The target is a DNA alkylation repair protein from an unclassified Aureispira: MDSQQITAELSTFLSAHQNPVDAPIMAGYMRNQFDFFGLKKPARQKLCKSFWETRTRPTLEELPSLVQALWESPYRELQYHALDLMHQSIKKSSPSWLNLWEQLVVQKSWWDTVDYLAPRLIGAMLLKYPKHTIPYTQKWIESDNFWLQRVAIIFQLKYKDKTNQQILFDYILGRADSKEFFVQKASGWALREYSKTNAEAVIHFTTSYQDLLSPLTYREARKWMKKQDLI

The starting binder is a nanobody: QVQLVESGGGLVQAGGSLRLSCAASGFKFHMYDAHWYRQAPGKEREWVAAISGPGGKTHYADSVKGRFTISRDNAKNTVYLQMNSLKPEDTAVYYCNVERVLLGILLSDYWGQGTQVTVSA

Predicted structure:
């Protein structure tokens, strides 16, 4: 498979169906960091499905090169399609894909791709192969790159009762002094989500460490429990 | 580069006080538990006190309990040992140690070079 050729063909195909009304709105929502065709998720997924109906889909060995080619595109929908392709193959994927996902987190980084990668790809893989959790996520929480720090904080967002509470709380405390909005918000979000499974643990944690947590993290962490009158 | 630098040692009369400091750099200090150890001449190194990374939990050896206080300032990357009611048997080189432990696993640790404390009768 020629990944550059397939990417060019897909880009041309999506361009032919572009939505000039939605394209600047979608770009503006992402602070004009990326170009868009204007294809929202339902339209994008339908068109991408049609594109592949006439072609041989990539093998697991071919997919990393195609994903890298899609990630090089100036058009954000191609990164979204790369994420969808990887998610569709997640059950057949190996822990070696953690290295590819690490690279994608730090390339063309924004919350839209990072918050897909972290819980849906990385989190799914680490739940299946938990021996890889500490080696990768410890490196990420100690990294200077705050998108990697955010991944280390939120990869357990979908774990519910399988959440490793000690890891979650340790990483949040490890970055409690961060002034970065995306880190403070990620910590609050992860705690809020976990409070839906274990409200008592989150109440105890936020009460015990209120002076160390940023006001944003503290407030966001408790938001769902306040709405439910649990606090 | 990782560094732990102890200071505040010296000569003091029995019953007196000293405050030891350990300044840390090159790592995320607040993620590490901190310890003081000491080694008297001709003796094995012994543990003195511990403080958790956030600073909320402290522990002491029986020989110093009630006389020594460990504390930390994570904004200044510094751990302290306040030593009161000093006795000649407190004479030793005092070492700062930090440990990163997660799920019972020692991920890393660092040691300072030590500072001499001498308590005269």
């Amino acid at each position: 498979m020629d990944s550059q050729q397939i990417t060019a063909e897909l880009s041309t195909f999506l361009s032919a169906h572009q939505n000039p009304v939605d394209a600047p709105i979608m770009a503006g929502y992402m602070r004009n960091q990326f170009d868009f065709f204007g294809l929202k998720k339902p339209a994008r997924q339908k068109l991408c499905k049609s594109f592949w109906e006439t072609r041989t889909r990539p093998t697991l060995e071919e997919l990393p090169s195609l994903v890298q080619a899609l990630w090089e595109s100036p058009y954000r929908e191609l990164q979204y399609h790369a994420l969808d392709l990887m998610h569709q193959s997640i059950k057949k994927s190996s822990p070696s894909w953690l290295n590819l996902w690490e690279q994608l987190v730090v390339q063309k980084s924004w919350w839209d791709t990072v918050d897909y990668l972290a819980p849906r790809l990385i989190g799914a893989m680490l739940l299946k192969y938990p021996k890889h959790t500490i080696p990768y996520t410890q490196k990420w929480i100690e990294s200077d790159n705050f998108w990697l720090q955010r991944v280390a904080i939120i990869f357990q967002l979908k774990y519910k009762d399988k959440t490793n509470q000690q890891i979650l709380f340790d990483y949040i405390l490890g970055r409690a002094d961060s002034k970065e909005f995306f880190v403070q918000k990620a910590s609050g979000w992860a705690l809020r989500e976990y409070s839906k499974t274990n409200a008592e643990a989150v109440i105890h944690f936020t009460t015990s460490y209120q002076d160390l947590l940023s006001p944003l993290t503290y407030r966001e962490a408790r938001k769902w429990m306040k709405k439910q009158d649990l606090i | 580069q990782v560094q732990l630098v102890e200071s505040g040692g010296g000569l003091v009369q029995a019953g007196g006080s000293l405050r030891l400091s350990c300044a840390a750099s090159g790592f995320k200090f607040h993620m590490y538990d901190a310890h003081w150890y000491r080694q008297a001449p001709g003796k094995e190194r012994e543990w003195v006190a511990a403080i958790s990374g956030p600073g909320g939990k402290t522990h002491y050896a029986d020989s110093v309990k009630g006389r020594f206080t460990i504390s930390r300032d994570n904004a200044k990357n510094t751990v302290y040992l306040q030593m009161n009611s000093l006795k000649p048997e407190d004479t030793a080189v005092y070492y700062c140690n930090v440990e990163r432990v997660l799920l019972g696993i020692l991920l890393s640790d660092y040691w300072g070079q030590g500072t001499q404390v001498t308590v005269s009768a």

The site is mostly helical, mixing nonpolar target residues such as Ile134, Ile167 and Leu173 with charged ones such as Glu142, Asp170 and Arg175. Numbering is sequential along each chain, and every residue named from 134 upward is the target's. Structures and effects alike come from a model's predictions, not from measurement. Each design is compared with its parent, the best so far.

Q: Tyr32, in CDR1, has no steady target contact. How would binding shift if the nanobody took on Tyr32Arg?

A: It is predicted to strengthen, and this design becomes the parent. Arg32 forms a salt bridge with target Glu142. Lys28 trades its proximity to the like-charged Arg175 for a salt bridge with Asp144, while Pro54 leaves Tyr209. Better charge pairing probably explains the gain.

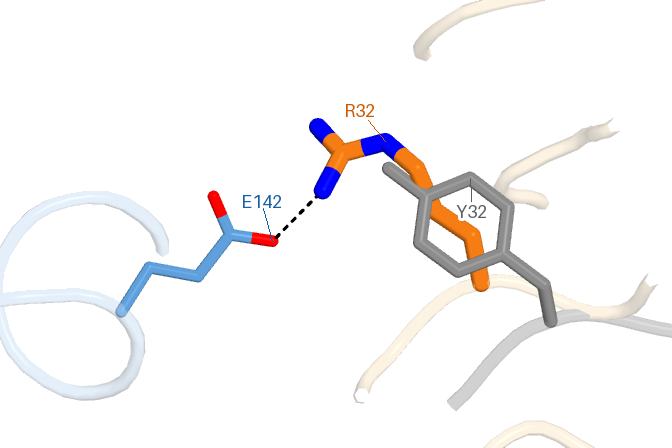
Tyr32Arg beside Glu142, with the old side chain gray, the new one orange and the target blue. In every panel, a dashed line is a polar contact in that particular model; the text follows the consensus of the predictions, so the two can differ.

Q: Arg100, in CDR3, makes a hydrogen bond to target Gln138 and a salt bridge with Asp170. Judge Arg100Phe: does binding drop?

A: Yes, predicted binding drops sharply, so Arg100 stays. The model cannot place the nanobody reliably, plausibly because a phenyl ring supplies neither polar interaction.

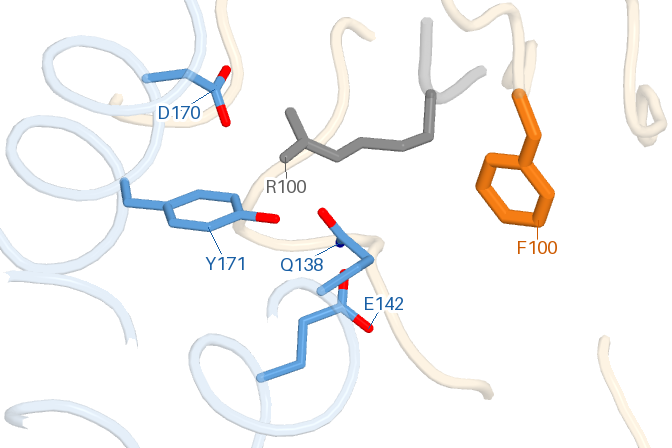
Arg100Phe on the parent's pose, with target Gln138, Glu142, Asp170 and Tyr171.

Q: Gly56, in CDR2, just grazes target Leu212. Would Gly56Asp help or hurt?

A: It hurts the prediction badly and is discarded. No dependable pose emerges, so contacts cannot explain the loss.

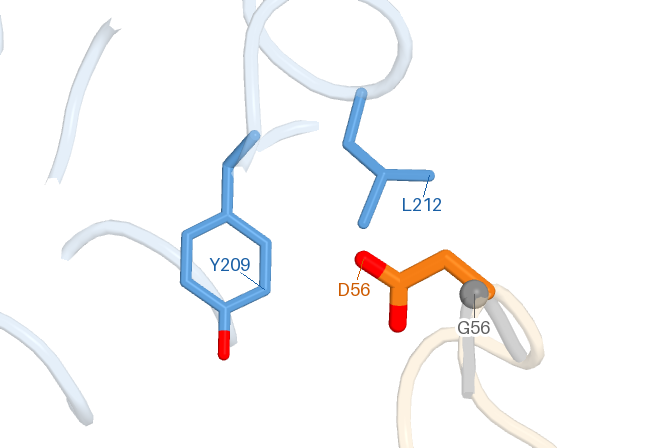
Gly56Asp on the parent's pose, with target Tyr209 and Leu212.

Q: In CDR1, His30 rests against target Arg175. Ala34 in that loop, and Val101 and Leu106 in CDR3, have no steady contact. How would binding shift with His30Phe, Ala34Val, Val101Lys and Leu106Pro?

A: It is expected to weaken greatly, and the parent stands. The pose becomes uncertain. Proline might distort CDR3, but no single change can be blamed.

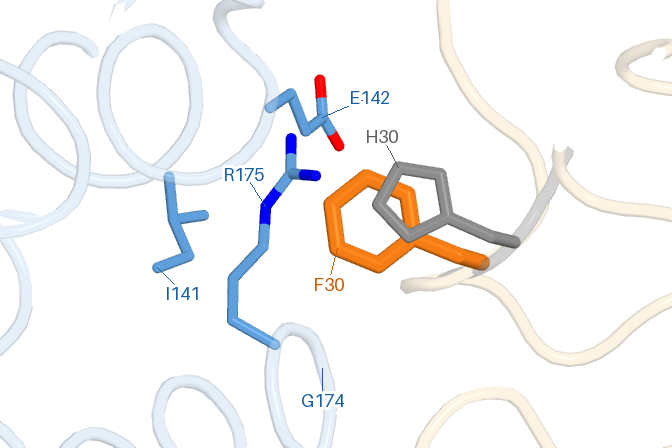
His30Phe with target Ile141, Glu142, Gly174 and Arg175.

Q: Gly53, in CDR2, has no regular partner on the target. Judge Gly53Phe: does binding drop?

A: No, predicted binding climbs substantially, and Phe53 is carried forward. The ring lies against target Leu173 and Gly174, and Pro54 regains Tyr209. Lacking a side chain, Gly174 probably leaves room for a broad nonpolar group.

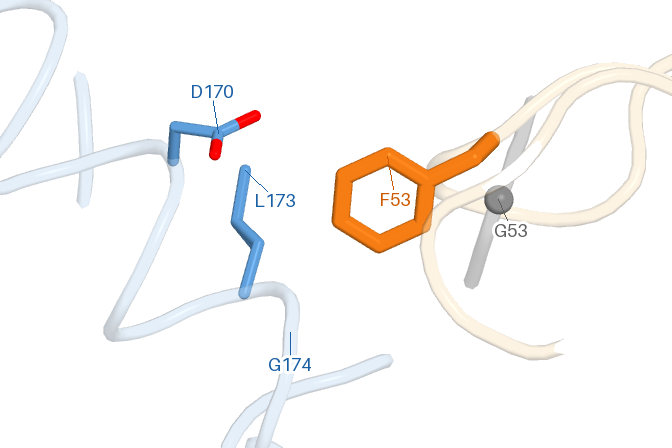
Gly53Phe with target Asp170, Leu173 and Gly174.

Q: Met31, in CDR1, nestles among target Ile141, Asp170, Tyr171 and Gly174. Would Met31Leu help or hurt?

A: It hurts considerably in the model, so Met31 stays. Leu31 touches only Glu142 and Gly174. Lys28, His30 and Leu102 pick up contacts, but Arg100 loses its hydrogen bond to Gln138, Leu102 loses Tyr171, and Leu103 loses Ile167. Branched leucine seems unable to follow methionine's flexible path, shifting the whole interface.

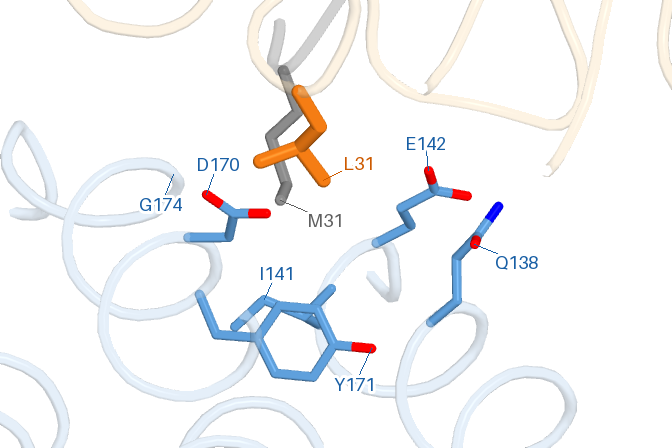
Met31Leu with target Ile141, Glu142, Asp170, Tyr171 and Gly174.

Q: Leu103, in CDR3, leans on target Gln166 and Ile167. How would binding shift with Leu103Arg?

A: It is predicted to weaken severely, and Leu103 is kept. No convincing complex results, perhaps because a long, charged side chain is costly to bury against Ile167.

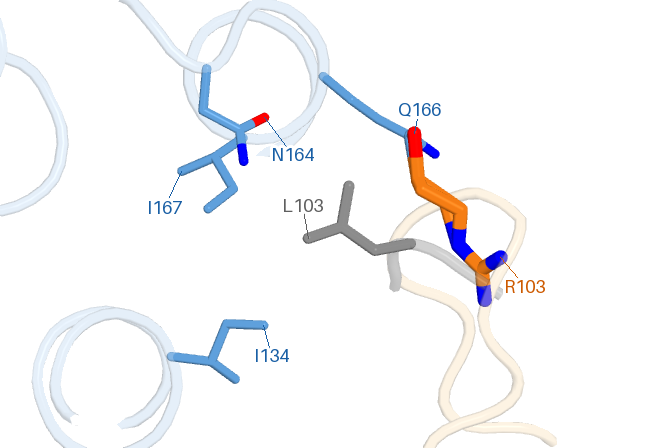
Leu103Arg with target Ile134, Asn164, Gln166 and Ile167.

Q: Phe53 covers target Leu173 and Gly174. Judge Phe53Leu: does binding drop?

A: Yes, computed binding falls steeply, so Phe53 remains. The pose is unresolved. With both glycine and leucine faring much worse, this position appears to need the ring's size or flatness.

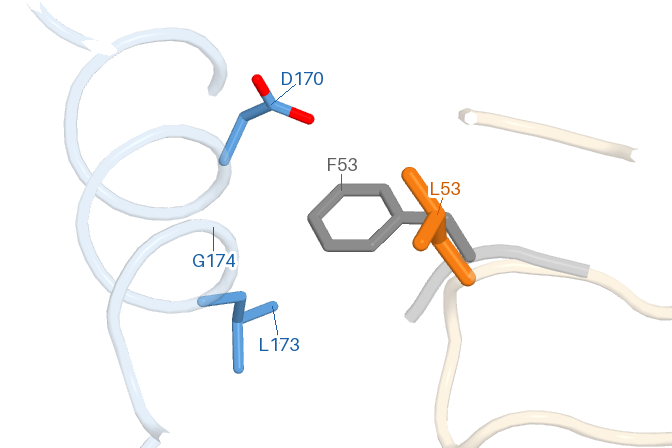
Phe53Leu on the parent's pose, with target Asp170, Leu173 and Gly174.

Q: In the parent carrying Phe53, Gly56 has no steady target contact. Would Gly56Asp help or hurt here?

A: It again hurts the prediction badly and is dropped. The nanobody has no reliable placement, and the cause remains unclear.

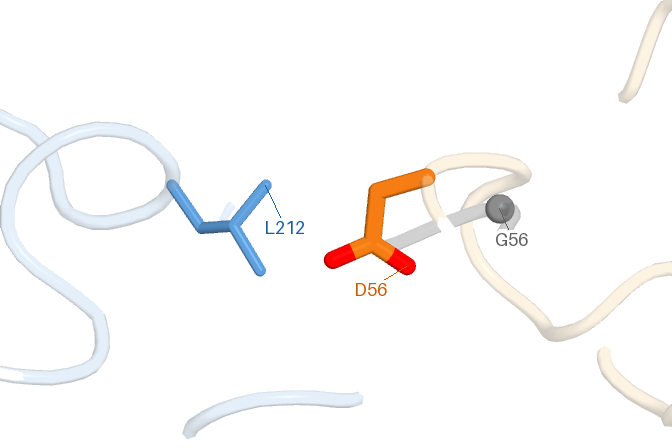
Gly56Asp on the parent's pose, with target Leu212.

Q: Lys28, Arg32 and Arg100 form salt bridges with target Asp144, Glu142 and Asp170, respectively. Arg100 also bonds to Gln138, while Ile105 in CDR3 has no steady partner. How would binding shift with Lys28Arg, Arg32Tyr, Arg100Asn and Ile105Val?

A: It is expected to weaken greatly, leaving the parent in place. The model settles on no clear pose. Removing positive charge at 32 and 100 is a plausible cause, consistent with earlier single changes, though this design isolates nothing.

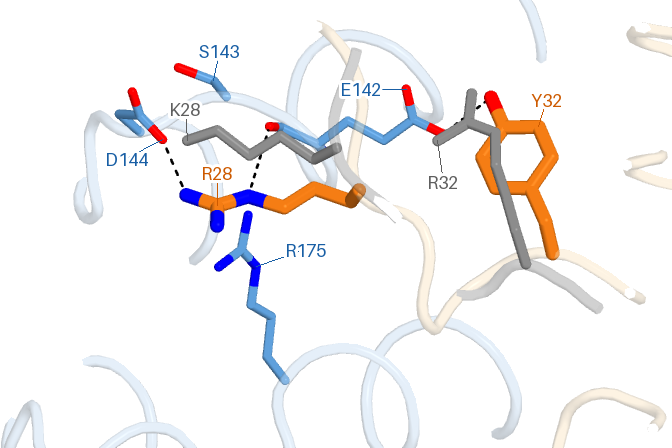
Lys28Arg and Arg32Tyr with target Glu142, Ser143, Asp144 and Arg175.

Q: Leu102, in CDR3, sits against target Ile134, Asp170 and Tyr171. Judge Leu102Ile: does binding drop?

A: Yes, it drops in the prediction, so Leu102 stays. Ile102 keeps Ile134 and Asp170 but exchanges Tyr171 for Ile167. Since the two side chains are isomers, the position of the branch probably matters.

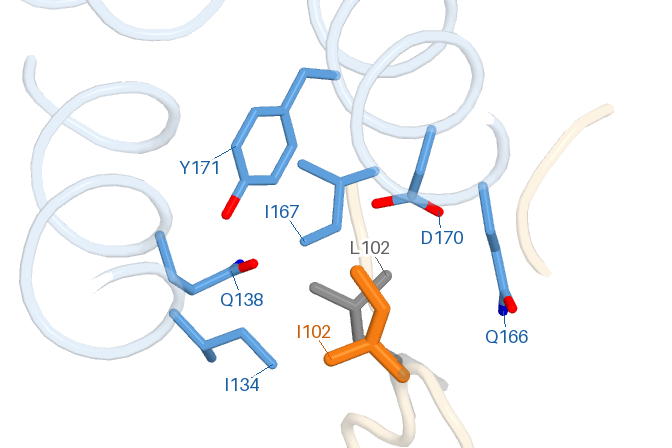
Leu102Ile with target Ile134, Ile167, Asp170 and Tyr171.

Q: Met31 still contacts target Ile141, Asp170, Tyr171 and Gly174. Would Met31Arg help or hurt?

A: It hurts modelled binding severely and is rejected. No trustworthy pose is found. Arginine is long and flexible too, but its bulky charged tip probably suits Ile141 and Tyr171 poorly, even with Asp170 nearby.

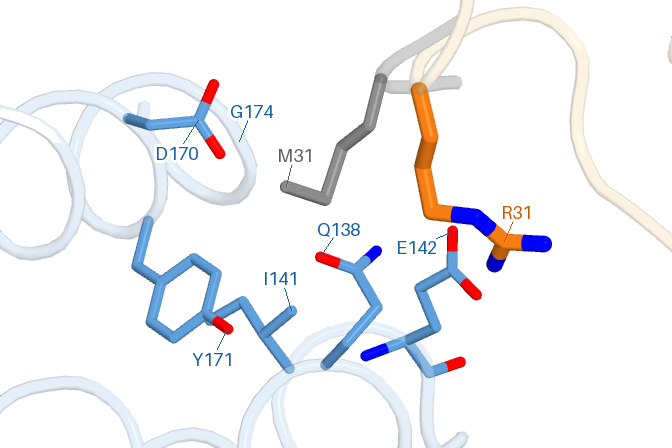
Met31Arg on the parent's pose, with target Ile141, Asp170, Tyr171 and Gly174.

Q: His30 lies against target Arg175 and hydrogen-bonds to it, and Met31 occupies the patch around Ile141 and Tyr171. Gly55 in CDR2 brushes Leu212, and Leu103 meets Gln166 and Ile167. How would binding shift with His30Trp, Met31Asn, Gly55Ser and Leu103Ser?

A: It is predicted to weaken sharply, and none of the changes is kept. The pose is doubtful. Short polar residues at 31 and 103 may sacrifice nonpolar packing, but the effects cannot be separated.

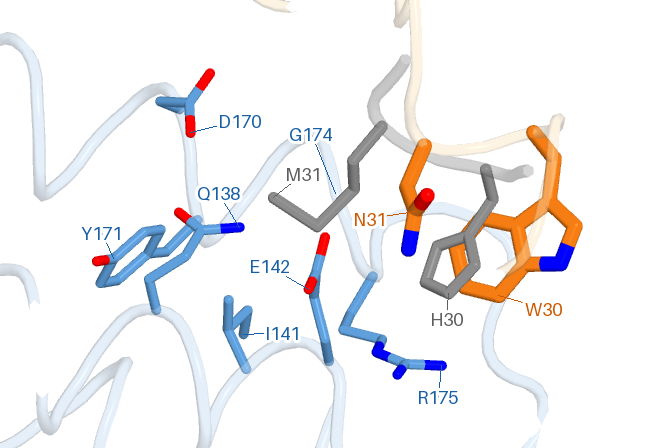
Met31Asn and His30Trp on the parent's pose, with target Ile141, Tyr171, Gly174 and Arg175.

Q: Arg32 pairs with target Glu142, and Pro54 in CDR2 touches Leu173 and Tyr209. In CDR3, Leu102 meets Ile134, Asp170 and Tyr171, and Leu107 meets Ile134 and Gln138. Judge Arg32Ala, Pro54Leu, Leu102Val and Leu107Met together: does binding drop?

A: Yes, predicted binding drops a long way, and the parent stands. The model offers no firm arrangement. Losing a salt bridge while reshaping packing in the other loops could explain this, though each change's share is unknown.

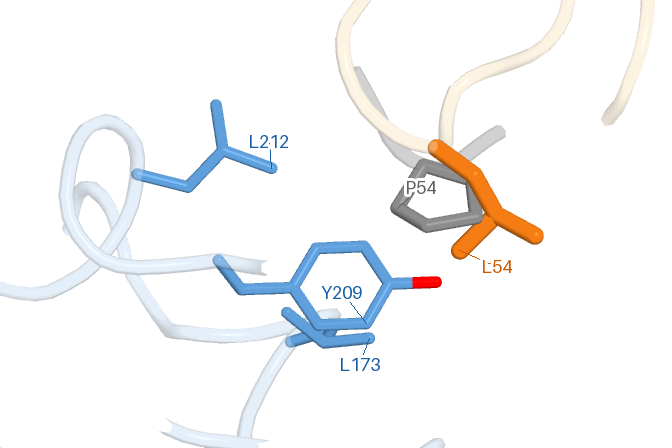
Pro54Leu on the parent's pose, with target Leu173, Tyr209 and Leu212.

Q: His30 touches and hydrogen-bonds to target Arg175. Gly56 has no steady contact, nor do Glu99 and Asp109 in CDR3. Would His30Phe, Gly56Asp, Glu99Leu and Asp109Glu help or hurt?

A: They help predicted binding, and this design becomes the parent. Phe30 spreads across target Ile141, Glu142, Gly174 and Arg175. Asp56 hydrogen-bonds to Tyr209, which Pro54 releases, and Phe53 gains Asp170. Leu99 and Glu109 have no steady target partners.

Broader packing and the new hydrogen bond may contribute, but the credit belongs to the set. Gly56Asp fared badly alone, as did His30Phe in other company, so their value appears to depend on context.

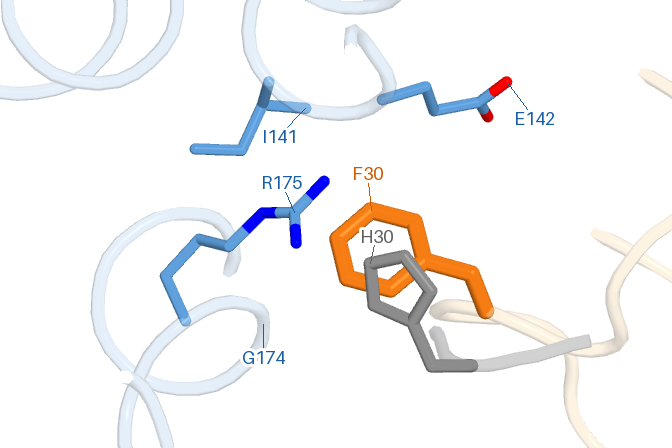
His30Phe with target Ile141, Glu142, Gly174 and Arg175.

Q: Lys28 now only skims target Asp144, as Pro54 does Leu173 and Leu212. Phe53 rests on Asp170 and Leu173, and Leu103 on Ile134, Asn164, Gln166 and Ile167. How would binding shift with Lys28Ile, Phe53Leu, Pro54Ile and Leu103Ile?

A: It is expected to weaken greatly, so the parent is retained. No secure pose emerges. Phe53Leu is a suspect, having hurt alone, but the other changes may add to the loss.

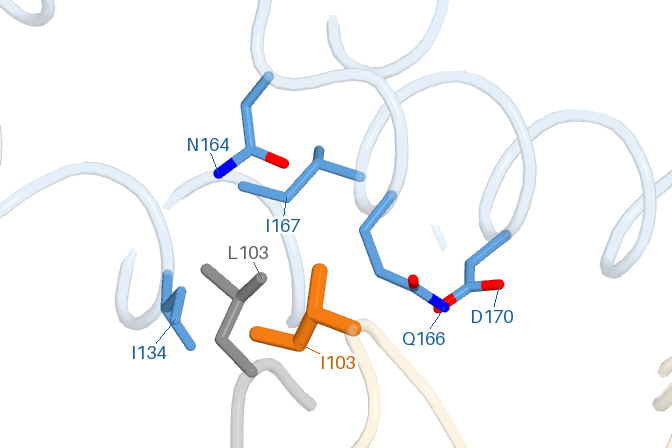
Leu103Ile with target Ile134, Asn164, Gln166, Ile167 and Asp170.

Q: Leu102 now contacts target Ile134, Gln166, Ile167 and Tyr171. Judge Leu102Ala: does binding drop?

A: Yes, computed binding drops, and Leu102 is kept. Ala102 hardly reaches Ile134, and Leu103 loses Gln166, although Arg100 adds packing against Gln138. A methyl group is probably too small to fill this space.

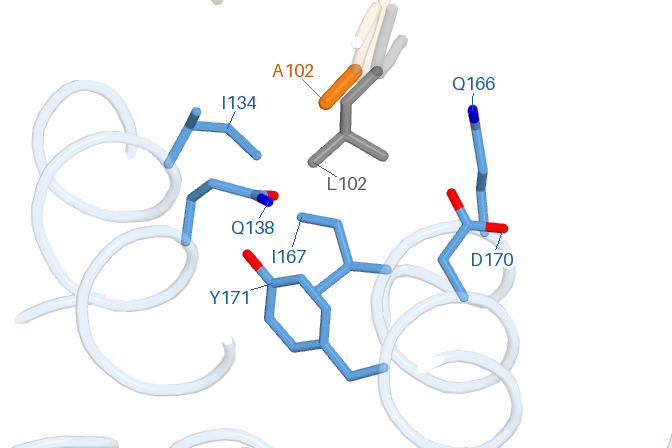
Leu102Ala with target Ile134, Gln166, Ile167 and Tyr171.

The best design overall carries Tyr32Arg, Gly53Phe, His30Phe, Gly56Asp, Glu99Leu and Asp109Glu. It is predicted to bind far better than the start, with a confidently modelled interface.

Its sequence is: QVQLVESGGGLVQAGGSLRLSCAASGFKFFMRDAHWYRQAPGKEREWVAAISFPGDKTHYADSVKGRFTISRDNAKNTVYLQMNSLKPEDTAVYYCNVLRVLLGILLSEYWGQGTQVTVSA

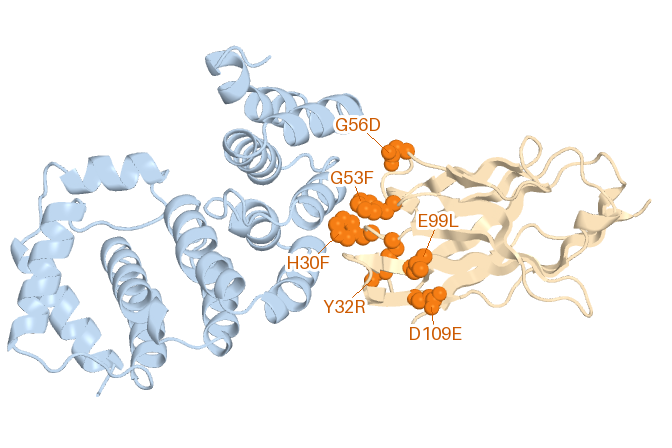
The final complex, with the target pale blue, the nanobody pale orange and side chains that differ from the start as orange spheres.

Against this target, the predictions favor closely fitted nonpolar side chains supported by positive charges. Arg32 pairs with target Glu142, and Arg100 with Asp170 and Gln138. Flexible Met31 fits by Ile141 and Tyr171, aromatic Phe53 covers Leu173, and leucines at 102, 103 and 107 gather around Ile134. Phe30 and Asp56 extend the interface, though they are favored only as part of a set with Leu99 and Glu109.

The predictions argue against removing either arginine, putting positive charge at 31 or 103, shrinking 53 or 102, or introducing Asp56 alone. Even Met31Leu and Leu102Ile lose ground, which suggests that this surface asks for the matching shape as well as nonpolar character.